The starting design is a nanobody that sits against its target, a ketosteroid isomerase homolog from Rheinheimera, mainly through CDR2 and CDR3.

Nanobody: QVQLVESGGGSVQAGGSLRLSCAASGQTSSIDIVGWFRQAPGKEREGVAALNLQFGIKYYADSVKGRFTVSLDNAKNTVYLQMNSLKPEDTALYYCAASTRVFVRPKRPDEWDYWGQGTQVTVSA

Target: MTTKQVCQPAESPLWQGEFSEQDKHDIEQLRAGQAAAIVAGDASAYAELCSDDIQLLIPSKELVSGKTAFLQVEQALFRSASFTGFEKQPALVVRSGDLAYEVGVQQVQIKNQADAAGVYAARQKYTHIFRCTRQGWRFAVLMSNPNE

A model of the two together, with the target as the first chain:
Amino acid sequence: MTTKQVCQPAESPLWQGEFSEQDKHDIEQLRAGQAAAIVAGDASAYAELCSDDIQLLIPSKELVSGKTAFLQVEQALFRSASFTGFEKQPALVVRSGDLAYEVGVQQVQIKNQADAAGVYAARQKYTHIFRCTRQGWRFAVLMSNPNE
Amino acid sequence: QVQLVESGGGSVQAGGSLRLSCAASGQTSSIDIVGWFRQAPGKEREGVAALNLQFGIKYYADSVKGRFTVSLDNAKNTVYLQMNSLKPEDTALYYCAASTRVFVRPKRPDEWDYWGQGTQVTVSA
Repeated sequence: MTTKQVCQPAESPLWQGEFSEQDKHDIEQLRAGQAAAIVAGDASAYAELCSDDIQLLIPSKELVSGKTAFLQVEQALFRSASFTGFEKQPALVVRSGDLAYEVGVQQVQIKNQADAAGVYAARQKYTHIFRCTRQGWRFAVLMSNPNE
Repeated sequence: QVQLVESGGGSVQAGGSLRLSCAASGQTSSIDIVGWFRQAPGKEREGVAALNLQFGIKYYADSVKGRFTVSLDNAKNTVYLQMNSLKPEDTALYYCAASTRVFVRPKRPDEWDYWGQGTQVTVSA
């Protein structure tokens, strides 16, 4: 079906490489699923969005490799803090073969479980790598660092 | 083990500035948060500022907000406390502390795993 072209605002993020509309949709759903899992404190749901060989790079911590270790790390984090907000603003997504990388900024809102009055916000830059697997697109590398 | 060494203390007139440094060595990759505490004579040790390394969240005591800034030089494993507009009430022994716990703002000194020896800050009227 052909629709008439109209002038549209520039898309955000910029997509570079061979992305089908289904690829874009699937990656957008991964992003939404990540946000939902984090806000729900659901480490199992988060892990299901990741490849078996997921690599998690957290500032000042040892590299976390594999879904079992990822699940353990995220479970511990969610036991100590509640993420009451998580929002990504991807700027660029680039695909090459079965890999794609995304760069952008993200914001998190955190409530410390030990301090009911302690609500904090953080801004981060991130690079997330996706892998196109037999089960579809999955997070393969999660890396972020604070702006400061 | 982690070792913390403070420097940069000294004497200054009210309204002046000082920059404290906290150099960390050892197994620093286990540290999640770094903070500054101070203890004036006859008073309890109180938290002044803190920095969560994973999220970049900064905390300041109400008495120092707008005057003090905490920052990190990751390449040197050094945390700084920039103290501006100093007041005589800021006179204290200042300590650097570090924790391996996932706290955004631990309040009690016993929640901190490593401590420096302290550096004296004296602010004259």

Numbering is sequential along each chain, with no antibody scheme applied. In CDR2, F55 nestles among the target's hydrophobic L77, F83, V108 and I110, while I57 lies against target Y120 and A122. Salt bridges link nanobody D32 to target K61, K58 to target E148, and both R105 and K107 to target D115.

All structures and binding effects here are computed estimates, untested by experiment.

## Step 1: Positions 32 and 105

What does D32→H/R105→Y do to the starting design?

Result: The pair is predicted to be strongly deleterious. Both mutations remove salt-bridging charges, from CDR1 and CDR3 respectively, but without a reliable pose the cause is unclear.

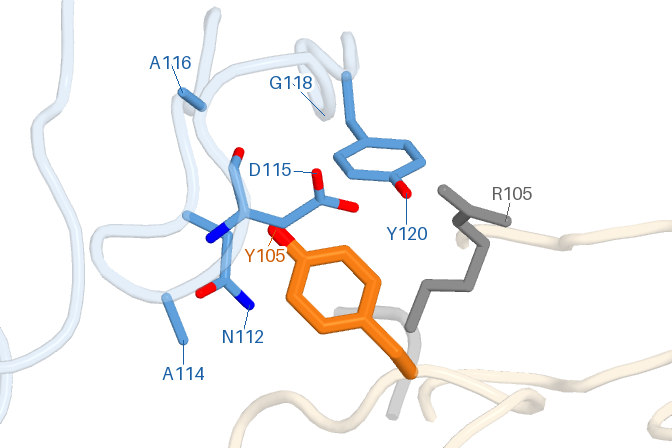
R105→Y laid onto the earlier pose near target D115 and Y120, with the old side chain gray, the new one orange and target residues blue. The close-ups each come from a single predicted structure, whose polar contacts are dashed; the text follows the consensus of the predictions, so the two can differ.

## Step 2: Positions 30 and 105

How about S30→P/R105→N?

Result: A strongly beneficial effect is predicted, making this the current lead. P30, like the serine, only grazes target K61. N105 gives up arginine's salt bridge but hydrogen-bonds to the target's A114 backbone and rests against D115. In CDR3, V102 gains target L77 and F103 gains A81 and I110, while V104 leaves Y120. The loop may be settling into a better fit, though neither mutation can take sole credit.

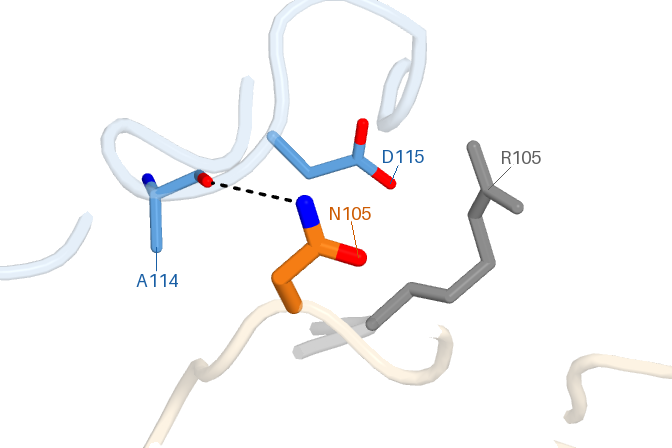
R105→N beside target A114 and D115, with the old binder laid onto the new pose.

## Step 3: Positions 53, 102 and 103

What follows from L53→Y/V102→G/F103→W?

Result: This is predicted to be deleterious. Y53 still meets target S60. G102 and W103 form backbone hydrogen bonds with target S80, and W103 keeps phenylalanine's partners while hydrogen-bonding to target N112. However, glycine cannot cover target L77, and nanobody V104 and N105 lose their hydrogen bonds, which may outweigh the gains.

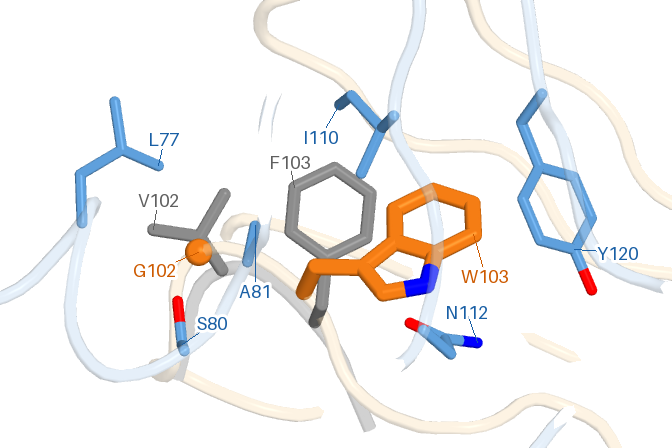
F103→W and V102→G near target L77, S80 and N112.

## Step 4: Positions 32, 105 and 112

How does D32→N/N105→R/W112→Y fare?

Result: The prediction is deleterious. N32 loses the salt bridge to target K61. The restored R105 touches target D115 without regaining its bridge, and the hydrogen bond to A114 disappears. Nanobody position 112 makes no lasting target contact with either ring.

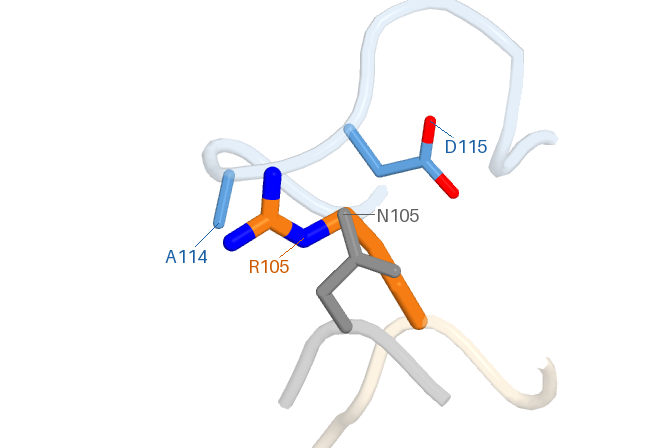
N105→R beside target A114 and D115.

## Step 5: Positions 103 and 106

What happens in CDR3 with F103→R/P106→V?

Result: The modeled effect is strongly deleterious, with no dependable pose. F103 had covered target A81, I110, N112 and Y120, a largely nonpolar patch that plausibly suits a charge poorly. Replacing P106, next to target D115, may also loosen the loop.

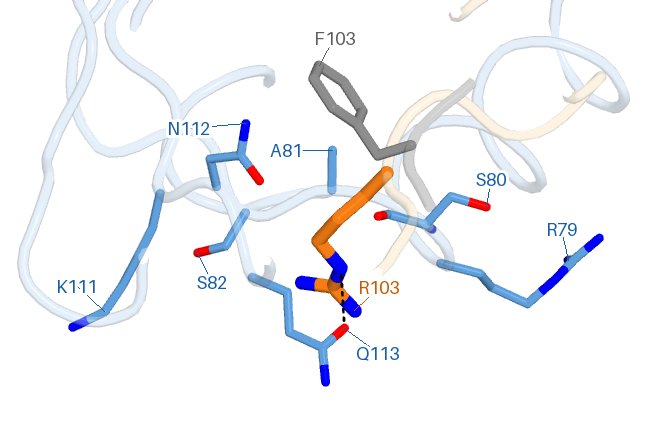
F103→R near target S80, A81 and N112.

## Step 6: Positions 32, 103 and 106

And D32→Y/F103→W/P106→K?

Result: Together they are predicted to be strongly deleterious, and the placement becomes uncertain. Tryptophan found room in step 3, so its bulk alone seems an incomplete explanation. The nanobody also gives up its charge opposite target K61 and its proline beside D115.

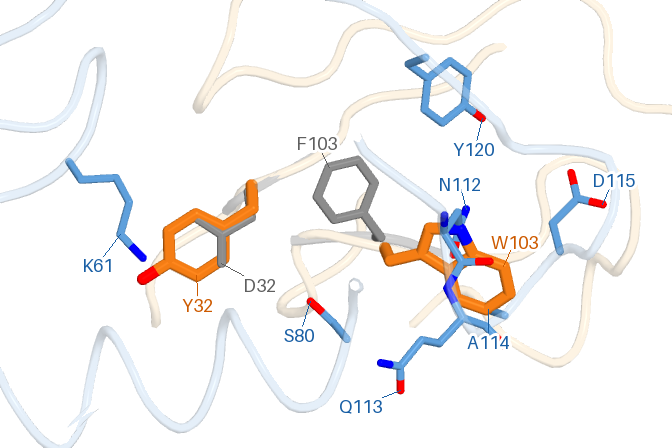
F103→W and D32→Y laid onto the earlier pose, near target K61, N112 and Y120.

## Step 7: Positions 30, 55 and 57

What is the effect of P30→G/F55→W/I57→R?

Result: Strongly deleterious, by prediction. No trustworthy pose emerges. Tryptophan could crowd F55's site among target L77, F83 and I110, while arginine puts a charge where I57 met target Y120 and A122. Glycine may also make CDR1 more flexible.

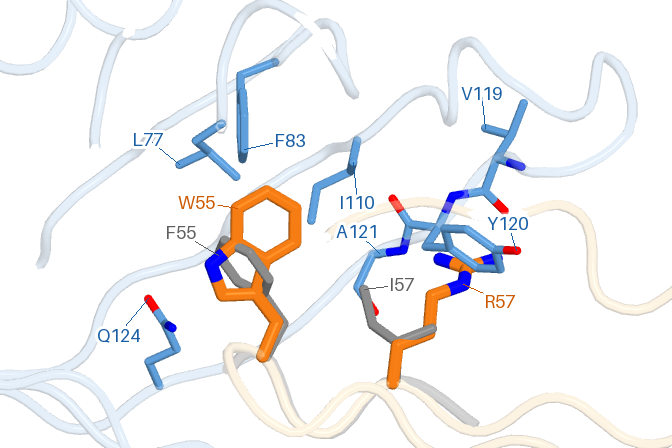
F55→W and I57→R laid onto the earlier pose, near target F83, I110 and Y120.

## Step 8: Positions 53, 56 and 106

Where does L53→I/G56→L/P106→I lead?

Result: The trio is expected to be strongly deleterious, with no convincing pose to inspect. L53 had rested on target S60, and G56 had skimmed P146 and E148. Leucine may need space or backbone geometry that glycine's site cannot offer, but the CDR3 proline is gone too.

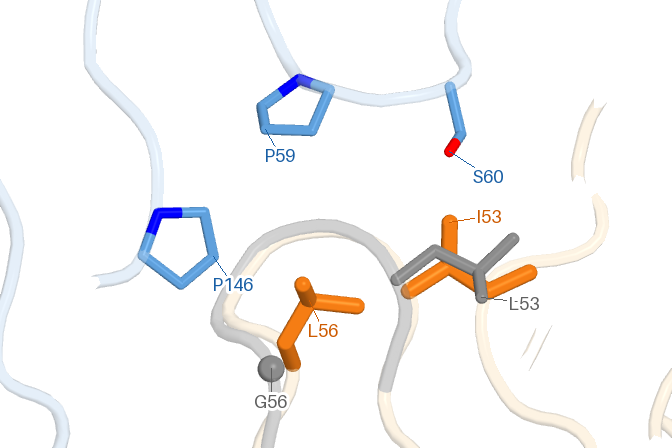
L53→I and G56→L near target P59, S60 and P146.

## Step 9: Positions 32, 54 and 103

What comes of D32→N/Q54→R/F103→M?

Result: A strongly deleterious change is predicted. R54 adds contact with target L77 and a salt bridge to E74, but N32 and K107 lose their bridges. M103 retains target N112 while letting go of A81, I110 and Y120, suggesting that a flexible chain covers this patch less well than a ring.

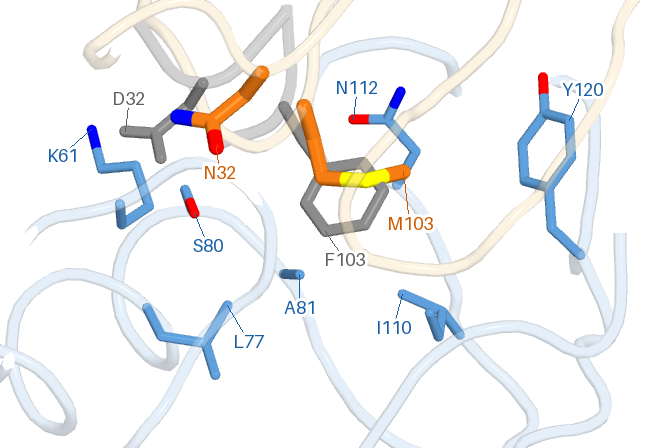
F103→M and D32→N near target K61, I110 and N112.

## Step 10: Positions 30 and 106

What if the mutations are P30→V/P106→Y?

Result: They are predicted to be neutral, and the current lead stays. V30 makes a backbone hydrogen bond with target K61, and Y106 meets target Y120 instead of D115. Nanobody L53, I57 and K107 lose contacts, perhaps offsetting those gains. Neither proline appears indispensable.

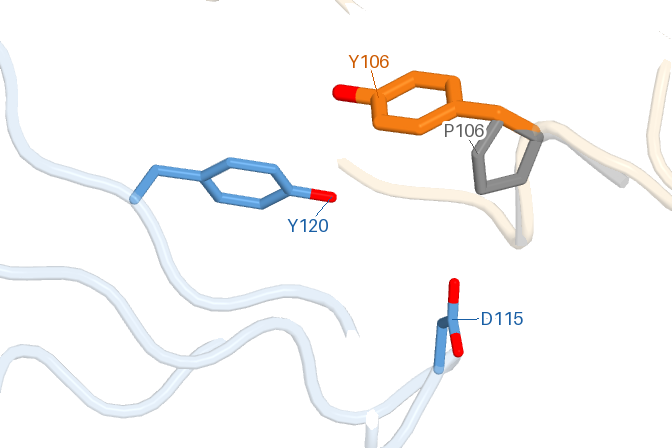
P106→Y near target D115 and Y120.

## Step 11: Positions 54 and 105

How does the design respond to Q54→R/N105→R?

Result: This combination is predicted to be strongly deleterious. R54 keeps target I58 and again bridges to E74. R105 merely touches target A114, and the hydrogen bonds from nanobody positions 104 and 105 vanish. The new ion pair apparently cannot compensate for a disturbed CDR3.

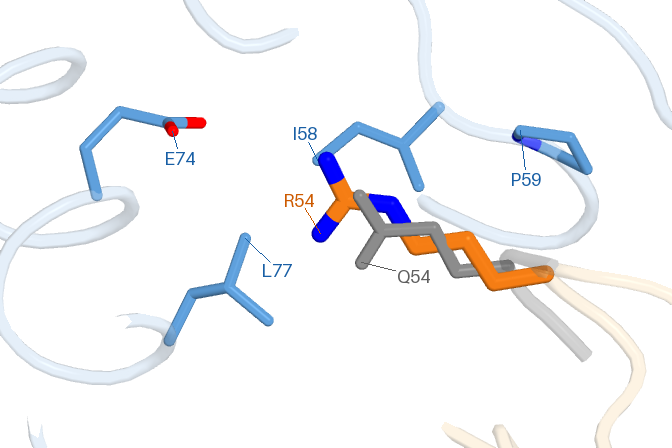
Q54→R near target I58, E74 and L77.

## Step 12: Positions 30, 55 and 105

What about P30→R/F55→Y/N105→D?

Result: The computed effect is deleterious. R30 stays peripheral, and Y55 trades target L77 for V108, A122 and Q124. D105 loses the hydrogen bond to target A114 and places a negative charge beside D115, so repulsion is a plausible contributor.

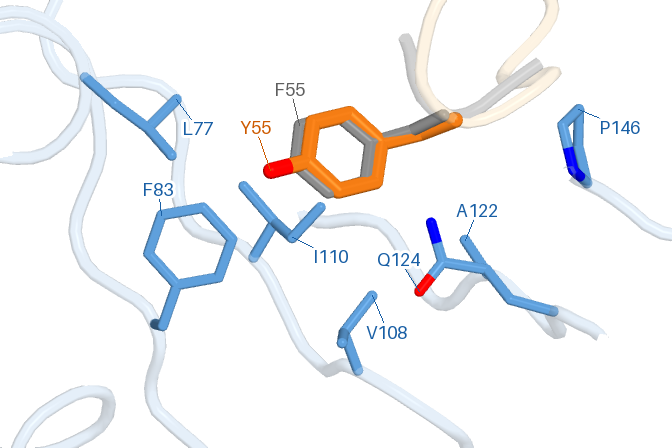
F55→Y among target L77, F83, I110 and Q124.

## Step 13: Positions 54, 102 and 111

What does Q54→M/V102→F/E111→D bring?

Result: It is predicted to be beneficial and becomes the current lead. M54 keeps target I58 and adds L77, which F55 relinquishes. Where valine reached only target L77, F102 also spreads across K61, V73 and A76. Nanobody D111, like the glutamate, just brushes target A114. Broader hydrophobic coverage is the likely reason, although the mutations are not tested separately.

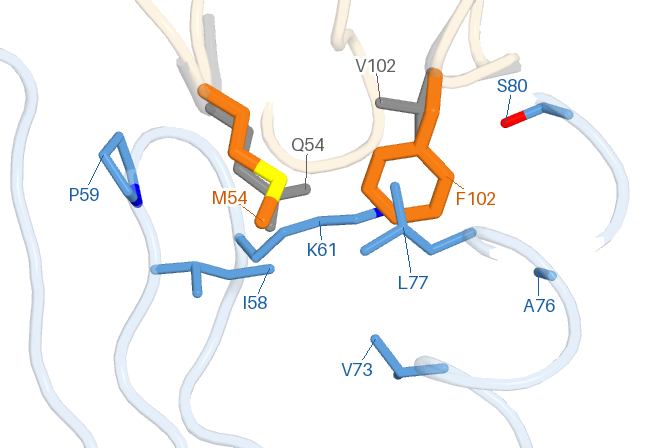
Q54→M and V102→F against target I58, K61, V73, A76 and L77.

## Step 14: Position 107

What does K107→Q do alone?

Result: The prediction is neutral, so lysine stays. Glutamine loses the salt bridge to target D115 and finds no steady replacement. That bridge seems to contribute little, perhaps because water competes for both charges.

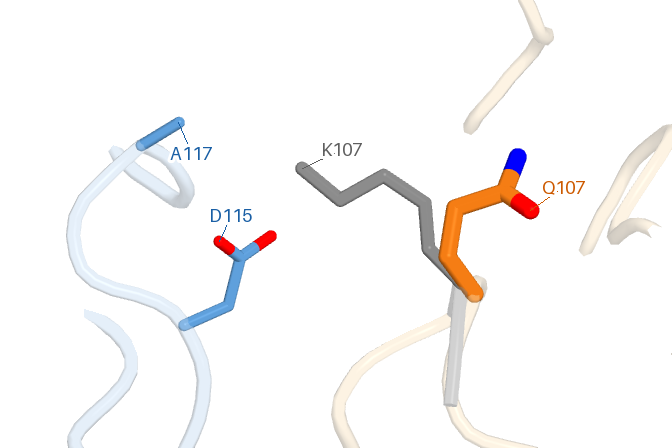
K107→Q near target D115 and A117.

## Step 15: Positions 102, 103 and 105

How does CDR3 take F102→L/F103→Q/N105→P?

Result: These mutations are predicted to be deleterious. L102 abandons the ring's partners and only grazes target S80. Q103 reaches target L77 but loses I110, N112 and Y120. P105 cannot donate a hydrogen bond and leaves target A114 and D115. Added CDR2 contacts seem insufficient to make up for this.

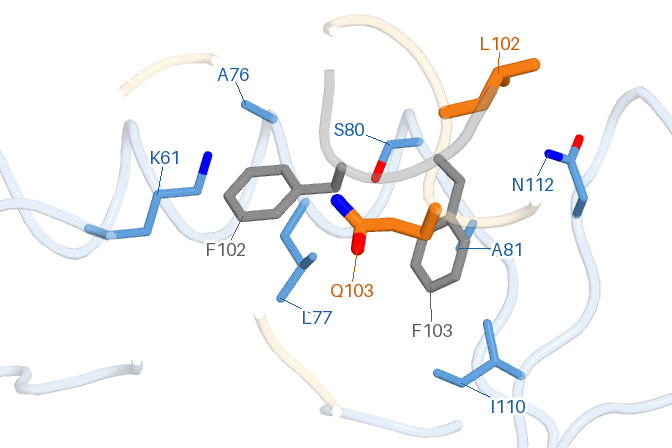
F103→Q and F102→L near target L77, S80 and I110.

## Step 16: Position 32

What does D32→N do by itself?

Result: A beneficial effect is predicted, and the current lead takes it on. N32 exchanges the salt bridge with target K61 for a hydrogen bond and close contact with S60. Target K61 now meets nanobody M54 and forms a backbone hydrogen bond with T100, while F55 regains target L77. A neutral amide may let these loops fit more closely. In steps 4 and 9, accompanying mutations or the different background may have hidden this benefit.

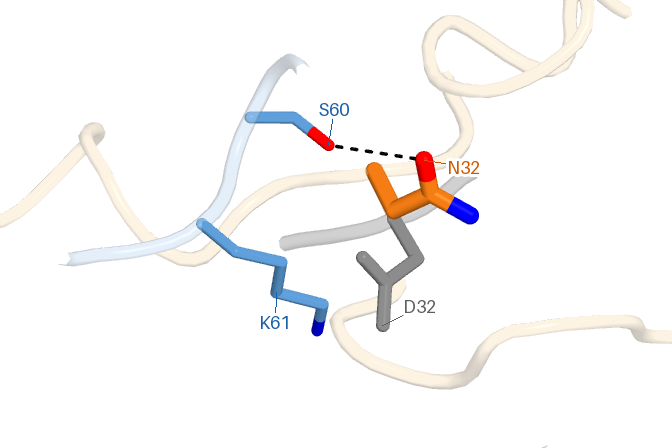
D32→N beside target S60 and K61.

## Step 17: Positions 31 and 55

What happens with I31→T/F55→I?

Result: The pair is predicted to be strongly deleterious, leaving no reliable pose. I31 had only skimmed target S60, whereas F55 sat among L77, F83 and I110. Isoleucine may fill that site poorly, though threonine could also disturb CDR1.

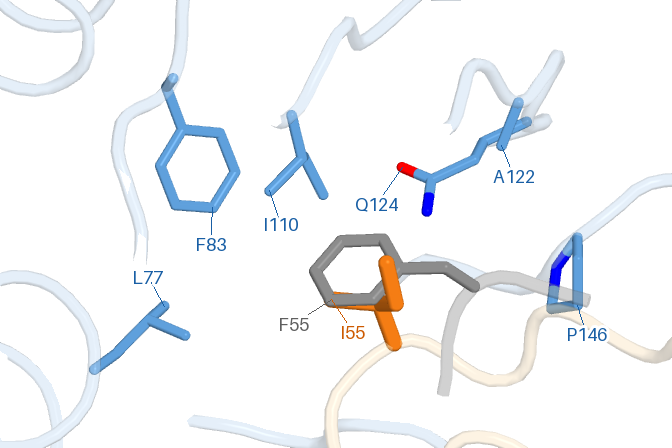
F55→I near target L77, F83 and I110.

## What the target wants

The best design comes from step 16 and carries S30→P/D32→N/Q54→M/V102→F/R105→N/E111→D. It has a confidently modeled interface and is predicted to bind much better than the start.

Final nanobody: QVQLVESGGGSVQAGGSLRLSCAASGQTSPINIVGWFRQAPGKEREGVAALNLMFGIKYYADSVKGRFTVSLDNAKNTVYLQMNSLKPEDTALYYCAASTRFFVNPKRPDDWDYWGQGTQVTVSA

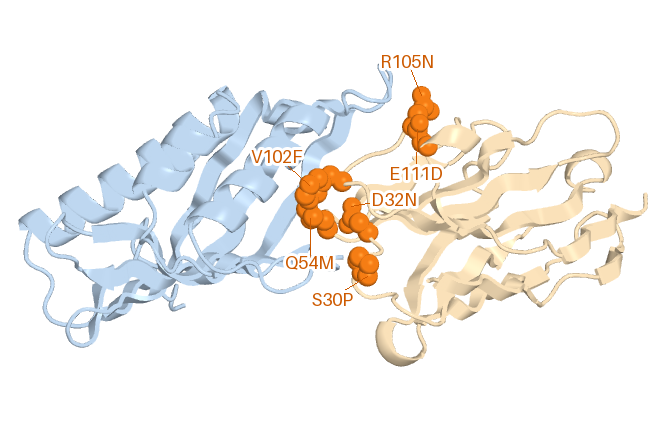
The final complex, with the target pale blue, the nanobody pale orange and side chains that differ from the start as orange spheres.

The predictions favor a hydrophobic center with three nanobody phenylalanines: F55 against target L77, F83 and I110, F102 against K61, A76 and L77, and F103 against A81, I110 and N112. Nonpolar M54 and I57 extend that surface to target I58 and Y120.

Around it, they favor small neutral amides, with nanobody N32 hydrogen-bonding to target S60 and N105 to the A114 backbone. Backbone hydrogen bonds from nanobody T100 and V104 engage target K61 and N112. Positions 30, 106 and 107 allow some variation.

The predictions argue against replacing the three rings, putting arginine at nanobody position 54 or 105, or placing an acid beside target D115, although that evidence comes from combined mutations. Close packing and well-placed hydrogen bonds appear to matter more here than salt bridges.